# A helical minibinder against an Aspergillus RlpA-like protein

The target is an Aspergillus protein containing an RlpA-like double-psi beta-barrel domain. The site combines strand residues with loops that present aromatic, aliphatic and charged side chains.

Target sequence: MRIIHVLPVLAATLAAGRNLLIGTTEGCGSNKYGPDWYVWYDDMPNCAGKDIGPVNSYLNYGICDRRTMLNGTSVSFTGCTHRHEPFGQGGPPTGALEDGGRTSLLCVPANFPPKKCPSPCRGNPPVTVTTNYICVPRDCSA

Starting binder, 75 residues: VSQAEEDAEFLQELMSDYRRAQKDLERLLRRIRAASGRGDGEDAEELEEMAGKLRKDLAYLKELMEELQEFMRRQ

Folding the sequences together gives this model.
């Protein structure tokens, strides 16, 4: 049992839950106003993520000012250093909360290649999706 | 605090933000008309950019409120 601690930890990590991914995409309409935040779980079909509004927005000051419902789960983001700045973006997130904090995730930068996805708007060319962060469930047993 | 109470508070916050944003858009539209009326195309264009961003915010908030209401109804 202790001997294969790396394997049981990896198996427990893989079975502990799904990872949340945070990136950017081009939303419906003009890209004139910059990219939109795009979020998905790694157990969702490819390119089935959710656009949660513009990165640079009139009301939202950054990712930590965003909340969304993703596949019936309430998701919010934490750990940004700059919040509530008009027309600004907050600092990078270091965490996320599911269902009001019932589950907590640790977010770290991700360095995945960008991918192409069908546009959410009929008739538009494929869009580029970036991945900026991967959020993993905090392991309470560690 | 229960999940139902947290969801209700979140919905009220979204509704308040939505109403405030609608008022801001009305102000921007009046300013755009005033700038256009005096022939200030550069000012009008800047204000249109702000209004475009605000319209995207409103669309996001409306969609989220509808999803949250449906989720709460199913609980």
């Amino acid at each position: 049992m202790r001997i294969i601690h790396v394997l049981p930890v990896l198996a427990a990590t893989l079975a502990a839950g799904r990872n949340l991914l945070i990136g950017t995409t081009e939303g419906c309409g003009s890209n004139k106003y910059g990219p939109d935040w795009y979020v998905w779980y790694d157990d969702m079909p490819n390119c089935a993520g959710k656009d949660i509004g513009p990165v640079n927005s009139y009301l939202n000051y950054g990712i930590c000012d965003r909340r969304t419902m993703l596949n019936g789960t309430s998701v919010s983001f934490t750990g940004c250093t700059h919040r509530h700045e008009p027309f600004g973006q907050g600092g990078p997130p270091t965490g996320a909360l599911e269902d009001g904090g019932r589950t907590s995730l640790l977010c770290v930068p991700a360095n995945f290649p960008p991918k192409k996805c069908p546009s959410p708007c009929r008739g538009n060319p494929p869009v580029t999706v970036t991945t900026n962060y991967i959020c993993v469930p905090r392991d309470c047993s560690a | 605090v229960s999940q139902a109470e947290e969801d209700a508070e979140f919905l009220q916050e979204l509704m308040s933000d939505y109403r405030r944003a609608q008022k801001d858009l009305e102000r921007l539209l009046r300013r755009i008309r005033a700038a256009s009326g005096r022939g200030d195309g550069e000012d009008a264009e800047e204000l249109e950019e702000m209004a475009g961003k605000l319209r995207k915010d409103l669309a996001y908030l409306k969609e989220l409120m509808e999803e949250l209401q449906e989720f709460m109804r199913r609980q």

All structures and binding changes here are computed predictions, with nothing measured at the bench.

The binder starts with most of its contacts on helix 2, which runs from target Y33, past the loop carrying target S57, Y58 and L59, to target K50 and M69. Helix 1 adds contacts with target Y58, L59 and R67. Each variant is made from the baseline, the best design so far, and compared with it. All mutations are in the binder.

## Helix 2 and the target strands

Variant 1 combines E48→N, E49→V and E67→V on helix 2. Binder E48 and E49 only graze target Y33, while E67 forms a salt bridge with target K50 and rests against M69. The binder bearing these mutations is predicted to engage the target less tightly than the baseline does. It has no reliable pose, so the loss cannot be traced to particular contacts.

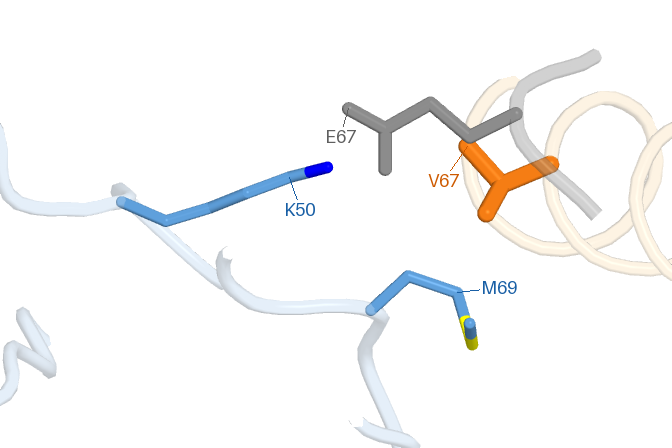
E67→V beside target K50 and M69, with the old side chain in gray, the new one in orange and target residues in blue. Dashes in these pictures mark polar contacts in a single prediction; the text follows the consensus of the predictions, so the two can differ.

Variant 2 makes E67→I alone, replacing the glutamate that pairs with target K50. Its computed classification is affinity-reducing. Isoleucine still lies against target M69 but cannot form the salt bridge, which suggests that the charge is what matters here.

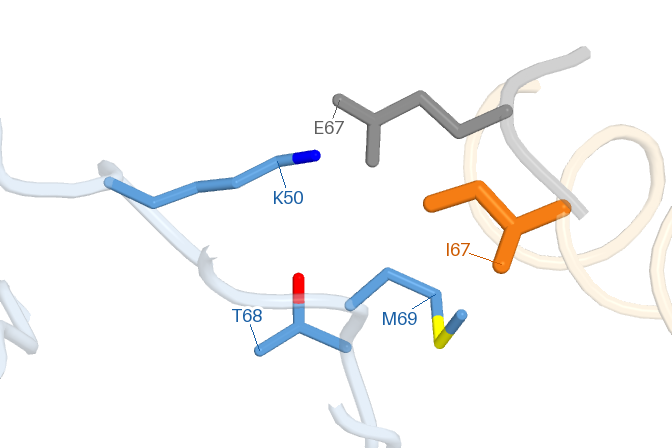
E67→I with target K50, T68 and M69.

Variant 3 carries V1→D, Q3→E and Y60→F. Binder V1 has no lasting contact, Q3 brushes target D99 and G100, and Y60 covers target I52 and G53 while hydrogen bonding to the R67 backbone. The variant loses predicted affinity, and its placement is uncertain. The missing tyrosine hydroxyl may contribute, as may a new negative charge near target D99.

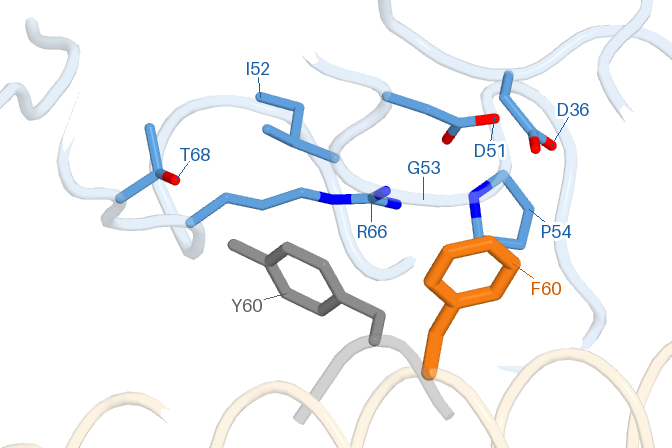
Y60→F among target D36, D51, I52, G53 and P54.

## Around target L59, R67 and M69

Variant 4 introduces F10→G and E13→M on helix 1 and L54→M on helix 2. Binder F10 leans on target R67, E13 has no steady partner, and L54 sits against target Y58 and L59. This binder is expected to hold the target far less tightly than the baseline does. No dependable pose emerges. Glycine removes the ring and tends to destabilize helices, though its share of the loss is unknown.

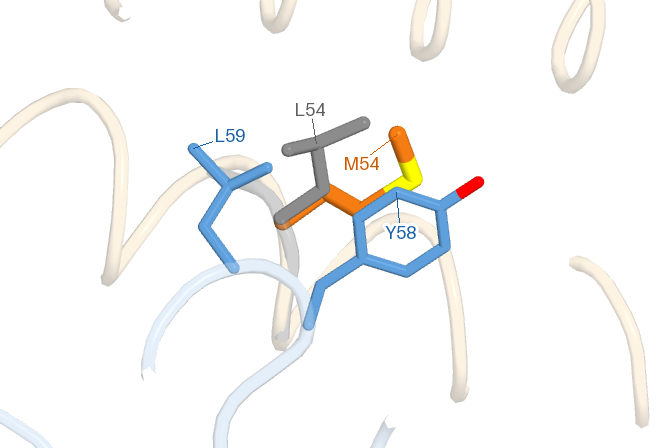
L54→M beside target Y58 and L59, overlaid on the baseline pose.

Variant 5 is L61→Y, at a helix 2 leucine that just reaches target L59. The prediction classes it as strongly affinity-reducing. The binder cannot be placed with confidence, and the faint original contact does not explain so large an effect. There may be too little room for an aromatic ring.

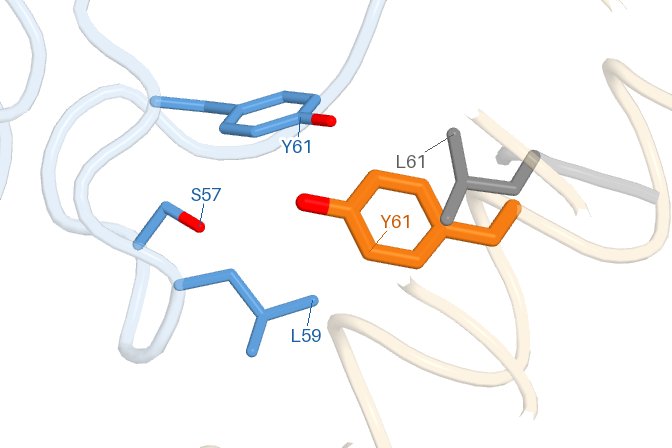
L61→Y near target S57, L59 and Y61.

Variant 6 combines E13→L, L61→F and F71→L. Binder E13 makes no stable contact, L61 skims target L59, and F71 lies over target M69 and G72. The variant loses much of its predicted affinity and has no well-defined pose. This fits a poor tolerance for rings at binder position 61, although the other mutations could also be responsible.

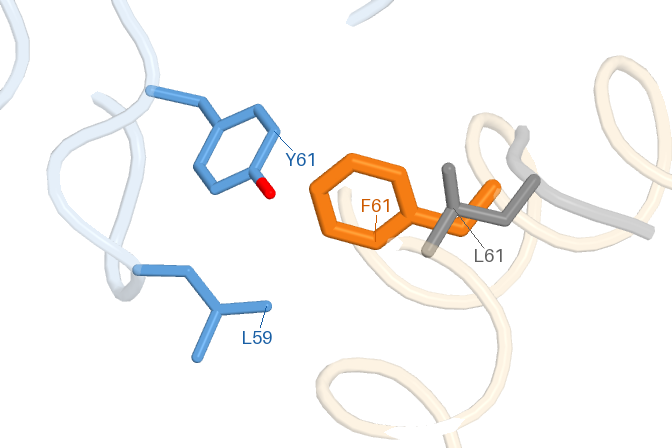
L61→F near target L59 and Y61.

Variant 7 makes F10→I, A21→I and E67→I. Binder F10 contacts target R67, A21 tucks against target L59, and E67 meets target K50 and M69. With these isoleucines, modelled binding is far weaker than the baseline's. The pose is unresolved. E67→I is unfavorable by itself, and more beta-branched side chains, which suit helices less well, may add to the cost.

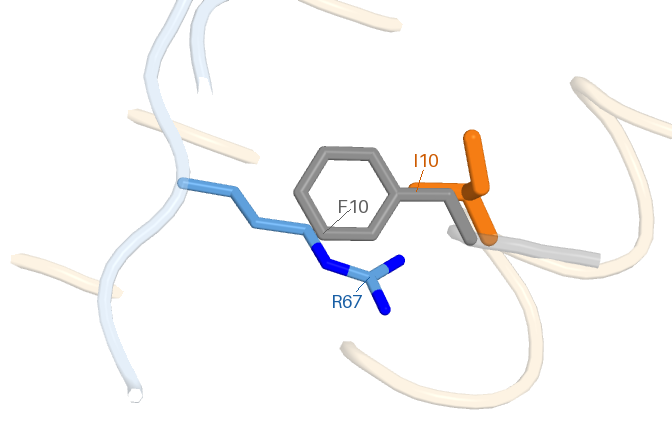
F10→I beside target R67, overlaid on the baseline pose.

Variant 8 carries F10→Y, E67→L and F71→L, at residues that touch target R67, K50 and M69, and M69 and G72, respectively. Its predicted classification is strongly affinity-reducing. There is no trustworthy pose to inspect, but leucine cannot pair with target K50, which plausibly accounts for part of the drop.

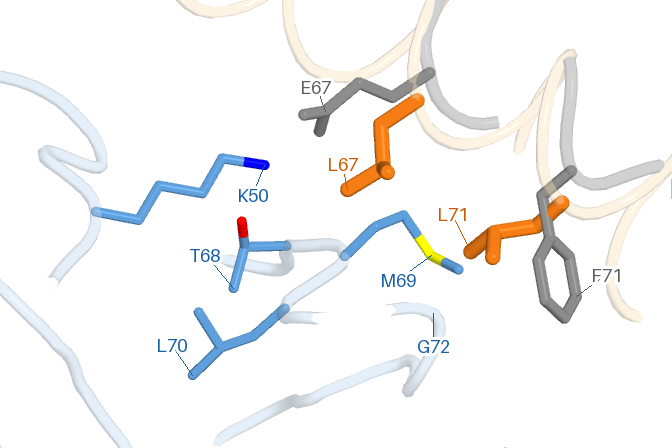
E67→L and F71→L near target K50, M69 and G72, overlaid on the baseline pose.

Variant 9 is D57→P, in the middle of helix 2. The aspartate nestles against target S57 and L59, hydrogen bonding to S57 and to the backbone of Y58 and L59. The variant suffers a large loss of predicted affinity, with no clear placement on the target. Proline cannot reproduce those hydrogen bonds and probably distorts the helix too.

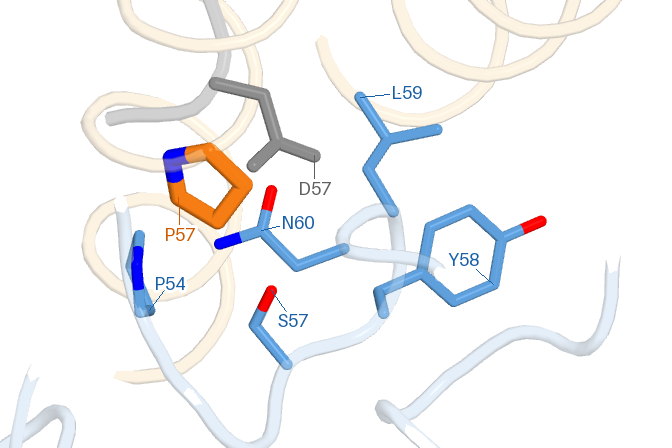
D57→P facing target P54, S57, Y58 and L59.

## The target loops at Y33 and Y58

Variant 10 pairs D7→L on helix 1 with E49→M on helix 2. Binder D7 has no consistent contact, and E49 only grazes target Y33. The binder bearing both is predicted to engage the target more tightly than the baseline does. M49 settles against target K32 and Y33, while L7 lightly touches target M69 and S74. Binder E6 gains a salt bridge with target R67 and contact with G100, and binder F10 reaches target T68, although D57 loses its packing against target S57. Methionine likely suits the tyrosine ring and the lysine's aliphatic stem, but neither mutation is tested alone. Both enter the baseline.

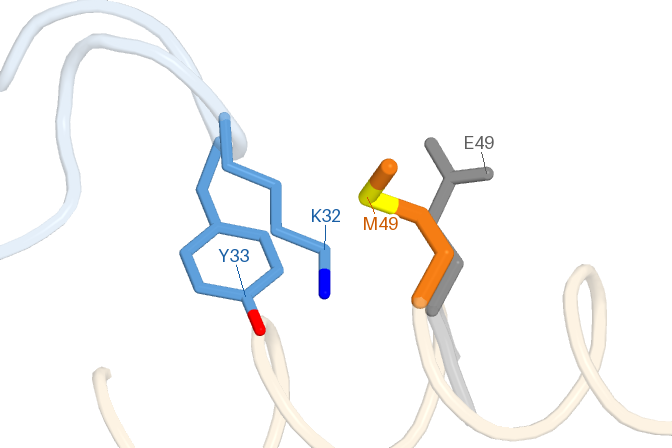
E49→M beside target K32 and Y33.

Variant 11 is L28→N, at a helix 1 leucine resting on target Y58. It is computed to be affinity-reducing. Asparagine finds no steady partner. Binder D17 also loses its hydrogen bond to target Y61, and binder L54 and D57 lose packing against target L59 and P54, respectively. A nonpolar contact with Y58 seems to help seat this whole region.

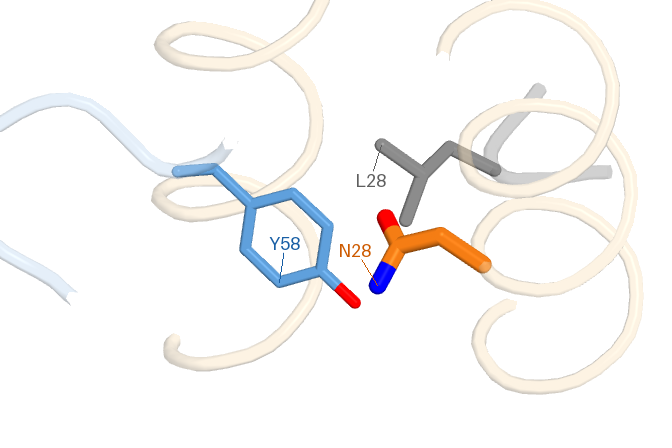
L28→N beside target Y58.

Variant 12 combines F10→Q, D57→H and F71→Q. In this baseline, binder F10 spans target R67, T68 and M69, and F71 covers target M69 and G72. Binder D57 touches target P54 and L59, hydrogen bonds to S57 and the Y58 backbone, and pairs with R66. The variant's predicted affinity falls sharply, and no reliable pose remains. Removing both rings and the carboxylate probably weakens several parts of the interface at once.

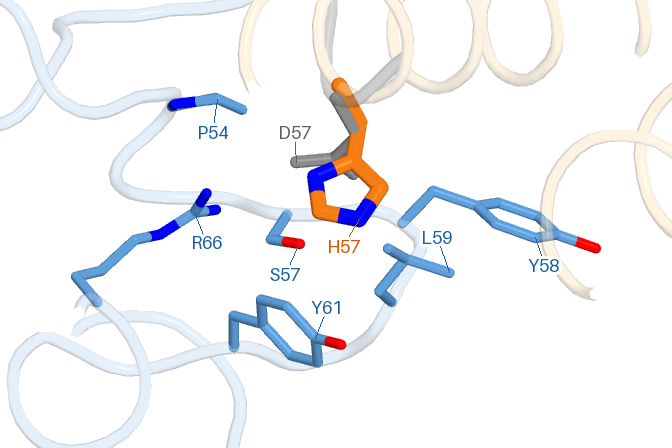
D57→H near target S57, Y58, L59 and R66, overlaid on the baseline pose.

Variant 13 makes F10→Y, D57→E and L64→F. Binder F10 lies along target R67 to M69, D57 links the target S57 loop and R66, and L64 contacts target T68 and M69. This binder is modelled as engaging far less tightly than the baseline does. Y10 hydrogen bonds to the target R67 backbone, E57 keeps the loop hydrogen bonds but lacks the salt bridge, and F64 extends to target R67. The pose shifts, separating binder E6, A21 and M50 from their packing partners, target G100, L59 and Y58. The larger side chains may together push the helices out of position.

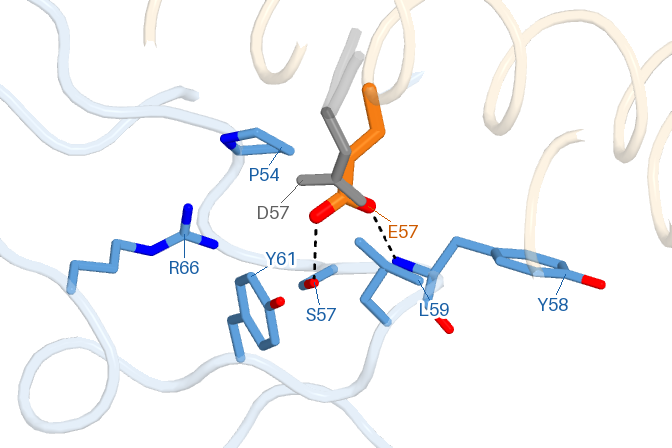
D57→E with target P54, S57, Y58, L59 and R66.

Variant 14 introduces L28→M, K53→M and F71→M. Binder L28 touches target Y58, K53 touches target Y33, and F71 touches target M69 and G72. The predicted classification is affinity-reducing. M28 keeps its partner and M53 adds target N56 and F87, but M71 gives up target G72, and binder E6 no longer rests on target G100. Flexible methionine may fit less well than the leucine or phenylalanine it replaces, though the effects cannot be separated.

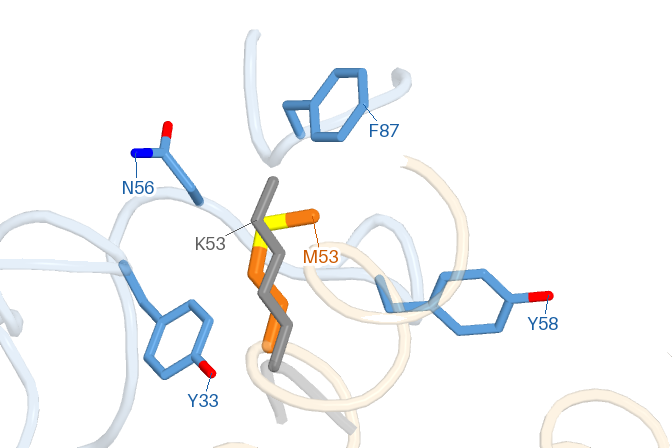
K53→M among target Y33, N56, Y58 and F87.

Variant 15 pairs F10→M with D57→S, replacing the ring along target R67 to M69 and the carboxylate held by target S57, Y58 and R66. The variant loses a great deal of computed affinity. M10 retains target R67 and T68 but not M69, and the new serine keeps only a hydrogen bond to target S57. Binder L7 gains packing against target M69, as do M50 and K53 against target F87. These gains apparently cannot offset the losses, which extend to binder E6's salt bridge with target R67, D17's bond to target Y61 and L28's contact with target Y58.

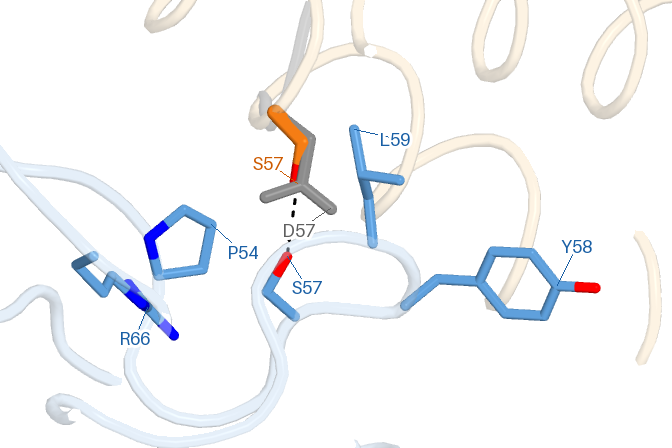
D57→S with target S57, Y58, L59 and R66.

## Polar contacts along both helices

Variant 16 combines Q3→R, D24→E and K53→M. Binder Q3 just reaches target D99, D24 lies against target Y58, and K53 against target Y33. The binder bearing these mutations is expected to engage more tightly than the baseline does. R3 forms a salt bridge with target D99 and a hydrogen bond to the G72 backbone. E24 adds a hydrogen bond to target Y58, and M53 contacts target Y33 and N56. Complementary charge and longer reach are plausible reasons. K53→M also appears in the weaker-ranked variant 14, so its own contribution is unclear. All three mutations carry forward.

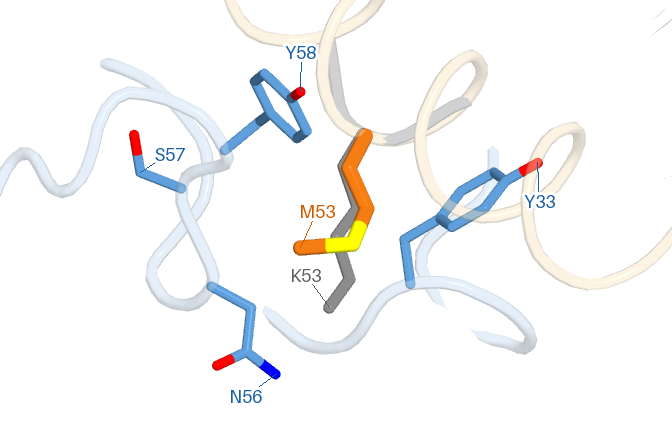
K53→M among target Y33, N56, S57 and Y58.

Variant 17 is L64→E, at the helix 2 leucine lying on target T68 and M69. Its computed classification is affinity-enhancing, and it becomes the baseline. Glutamate stays against target T68, hydrogen bonds to it and to the M69 backbone, and forms a salt bridge with target K50. Binder Y60 trades a hydrogen bond to target T68 for bonds to D36 and D51. Binder D57 gains a bond to the target L59 backbone, while its packing on target P54 and that of binder K56 on target Y33 disappear. The carboxylate likely satisfies polar groups that leucine could only cover.

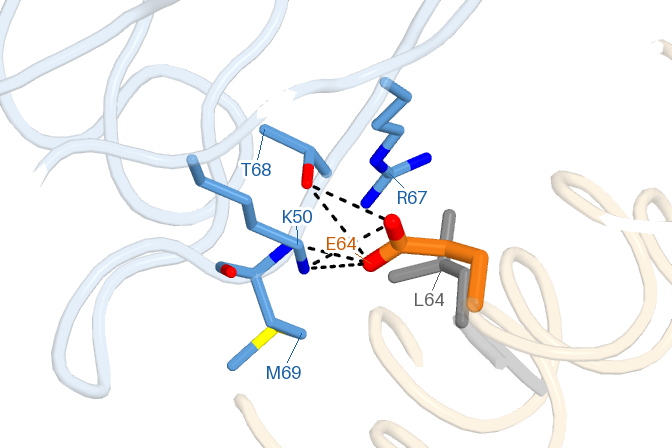
L64→E with target K50, R67, T68 and M69.

Variant 18 carries D17→K and A59→E. Binder D17 hydrogen bonds to target Y61, and binder A59 has no regular contact. The variant roughly keeps its predicted affinity, so the baseline stands. K17 bonds instead to target N60 and the D65 backbone, and E59 remains unengaged. Elsewhere, binder E6 gains a salt bridge with target R102, M53 moves from target Y58 to S57, and D57 loses its bridge to target R66 and its packing on S57. These exchanges appear to cancel.

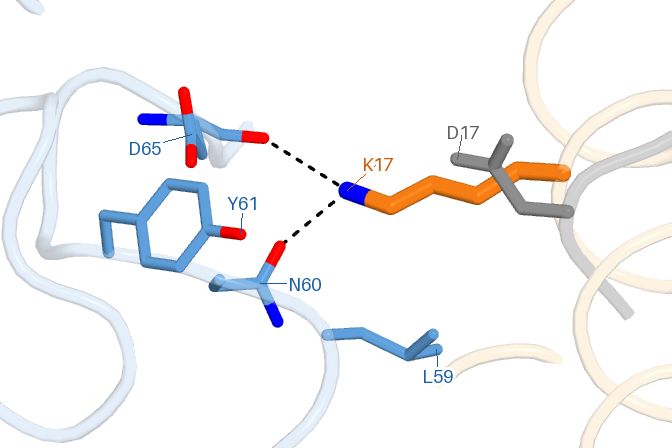
D17→K near target L59, N60, Y61 and D65.

## The whole interface

The best design is variant 17, which carries Q3→R, D7→L, D24→E, E49→M, K53→M and L64→E. It is predicted to bind far better than the starting design, and its interface is modelled with confidence.

Final binder sequence: VSRAEELAEFLQELMSDYRRAQKELERLLRRIRAASGRGDGEDAEELEMMAGMLRKDLAYLKEEMEELQEFMRRQ

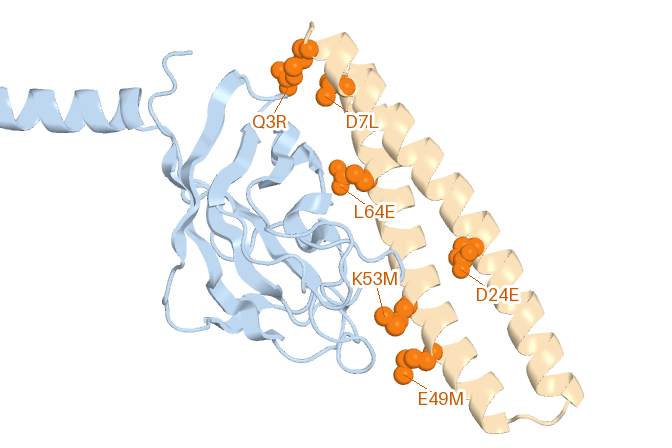
The final complex, with the target in pale blue, the binder in pale orange and side chains that differ from the start as orange spheres.

The predictions favor a polar center on binder helix 2. Aspartate at 57 bonds to the target loop from S57 to L59 and pairs with R66. Tyrosine at 60 covers target D51 to P54 and bonds to D36 and D51, while binder K56 also pairs with target D36. Glutamates at 64 and 67 both reach target K50, and each is supported by a single-mutation comparison.

Around this center, the predictions favor nonpolar side chains: binder A21, L28, M50 and L54 against target Y58 and L59, methionines at 49 and 53 against target Y33, and F10, L68 and F71 around target M69. Helix 1 adds polar links from R3, E6, D17 and E24 to target D99, R67, Y61 and Y58, respectively. Among these surrounding positions only L28 is tested alone, so the other preferences are less certain.

The predictions argue against replacing binder D57, putting a hydrophobic residue at 67, an aromatic ring at 61 or a small polar residue at 28. Every variant that alters F10 or F71 also fares worse, though always alongside other mutations. Overall, they favor side chains that meet nearby target charges and hydrogen-bonding groups while preserving the packing around target Y58, L59 and M69.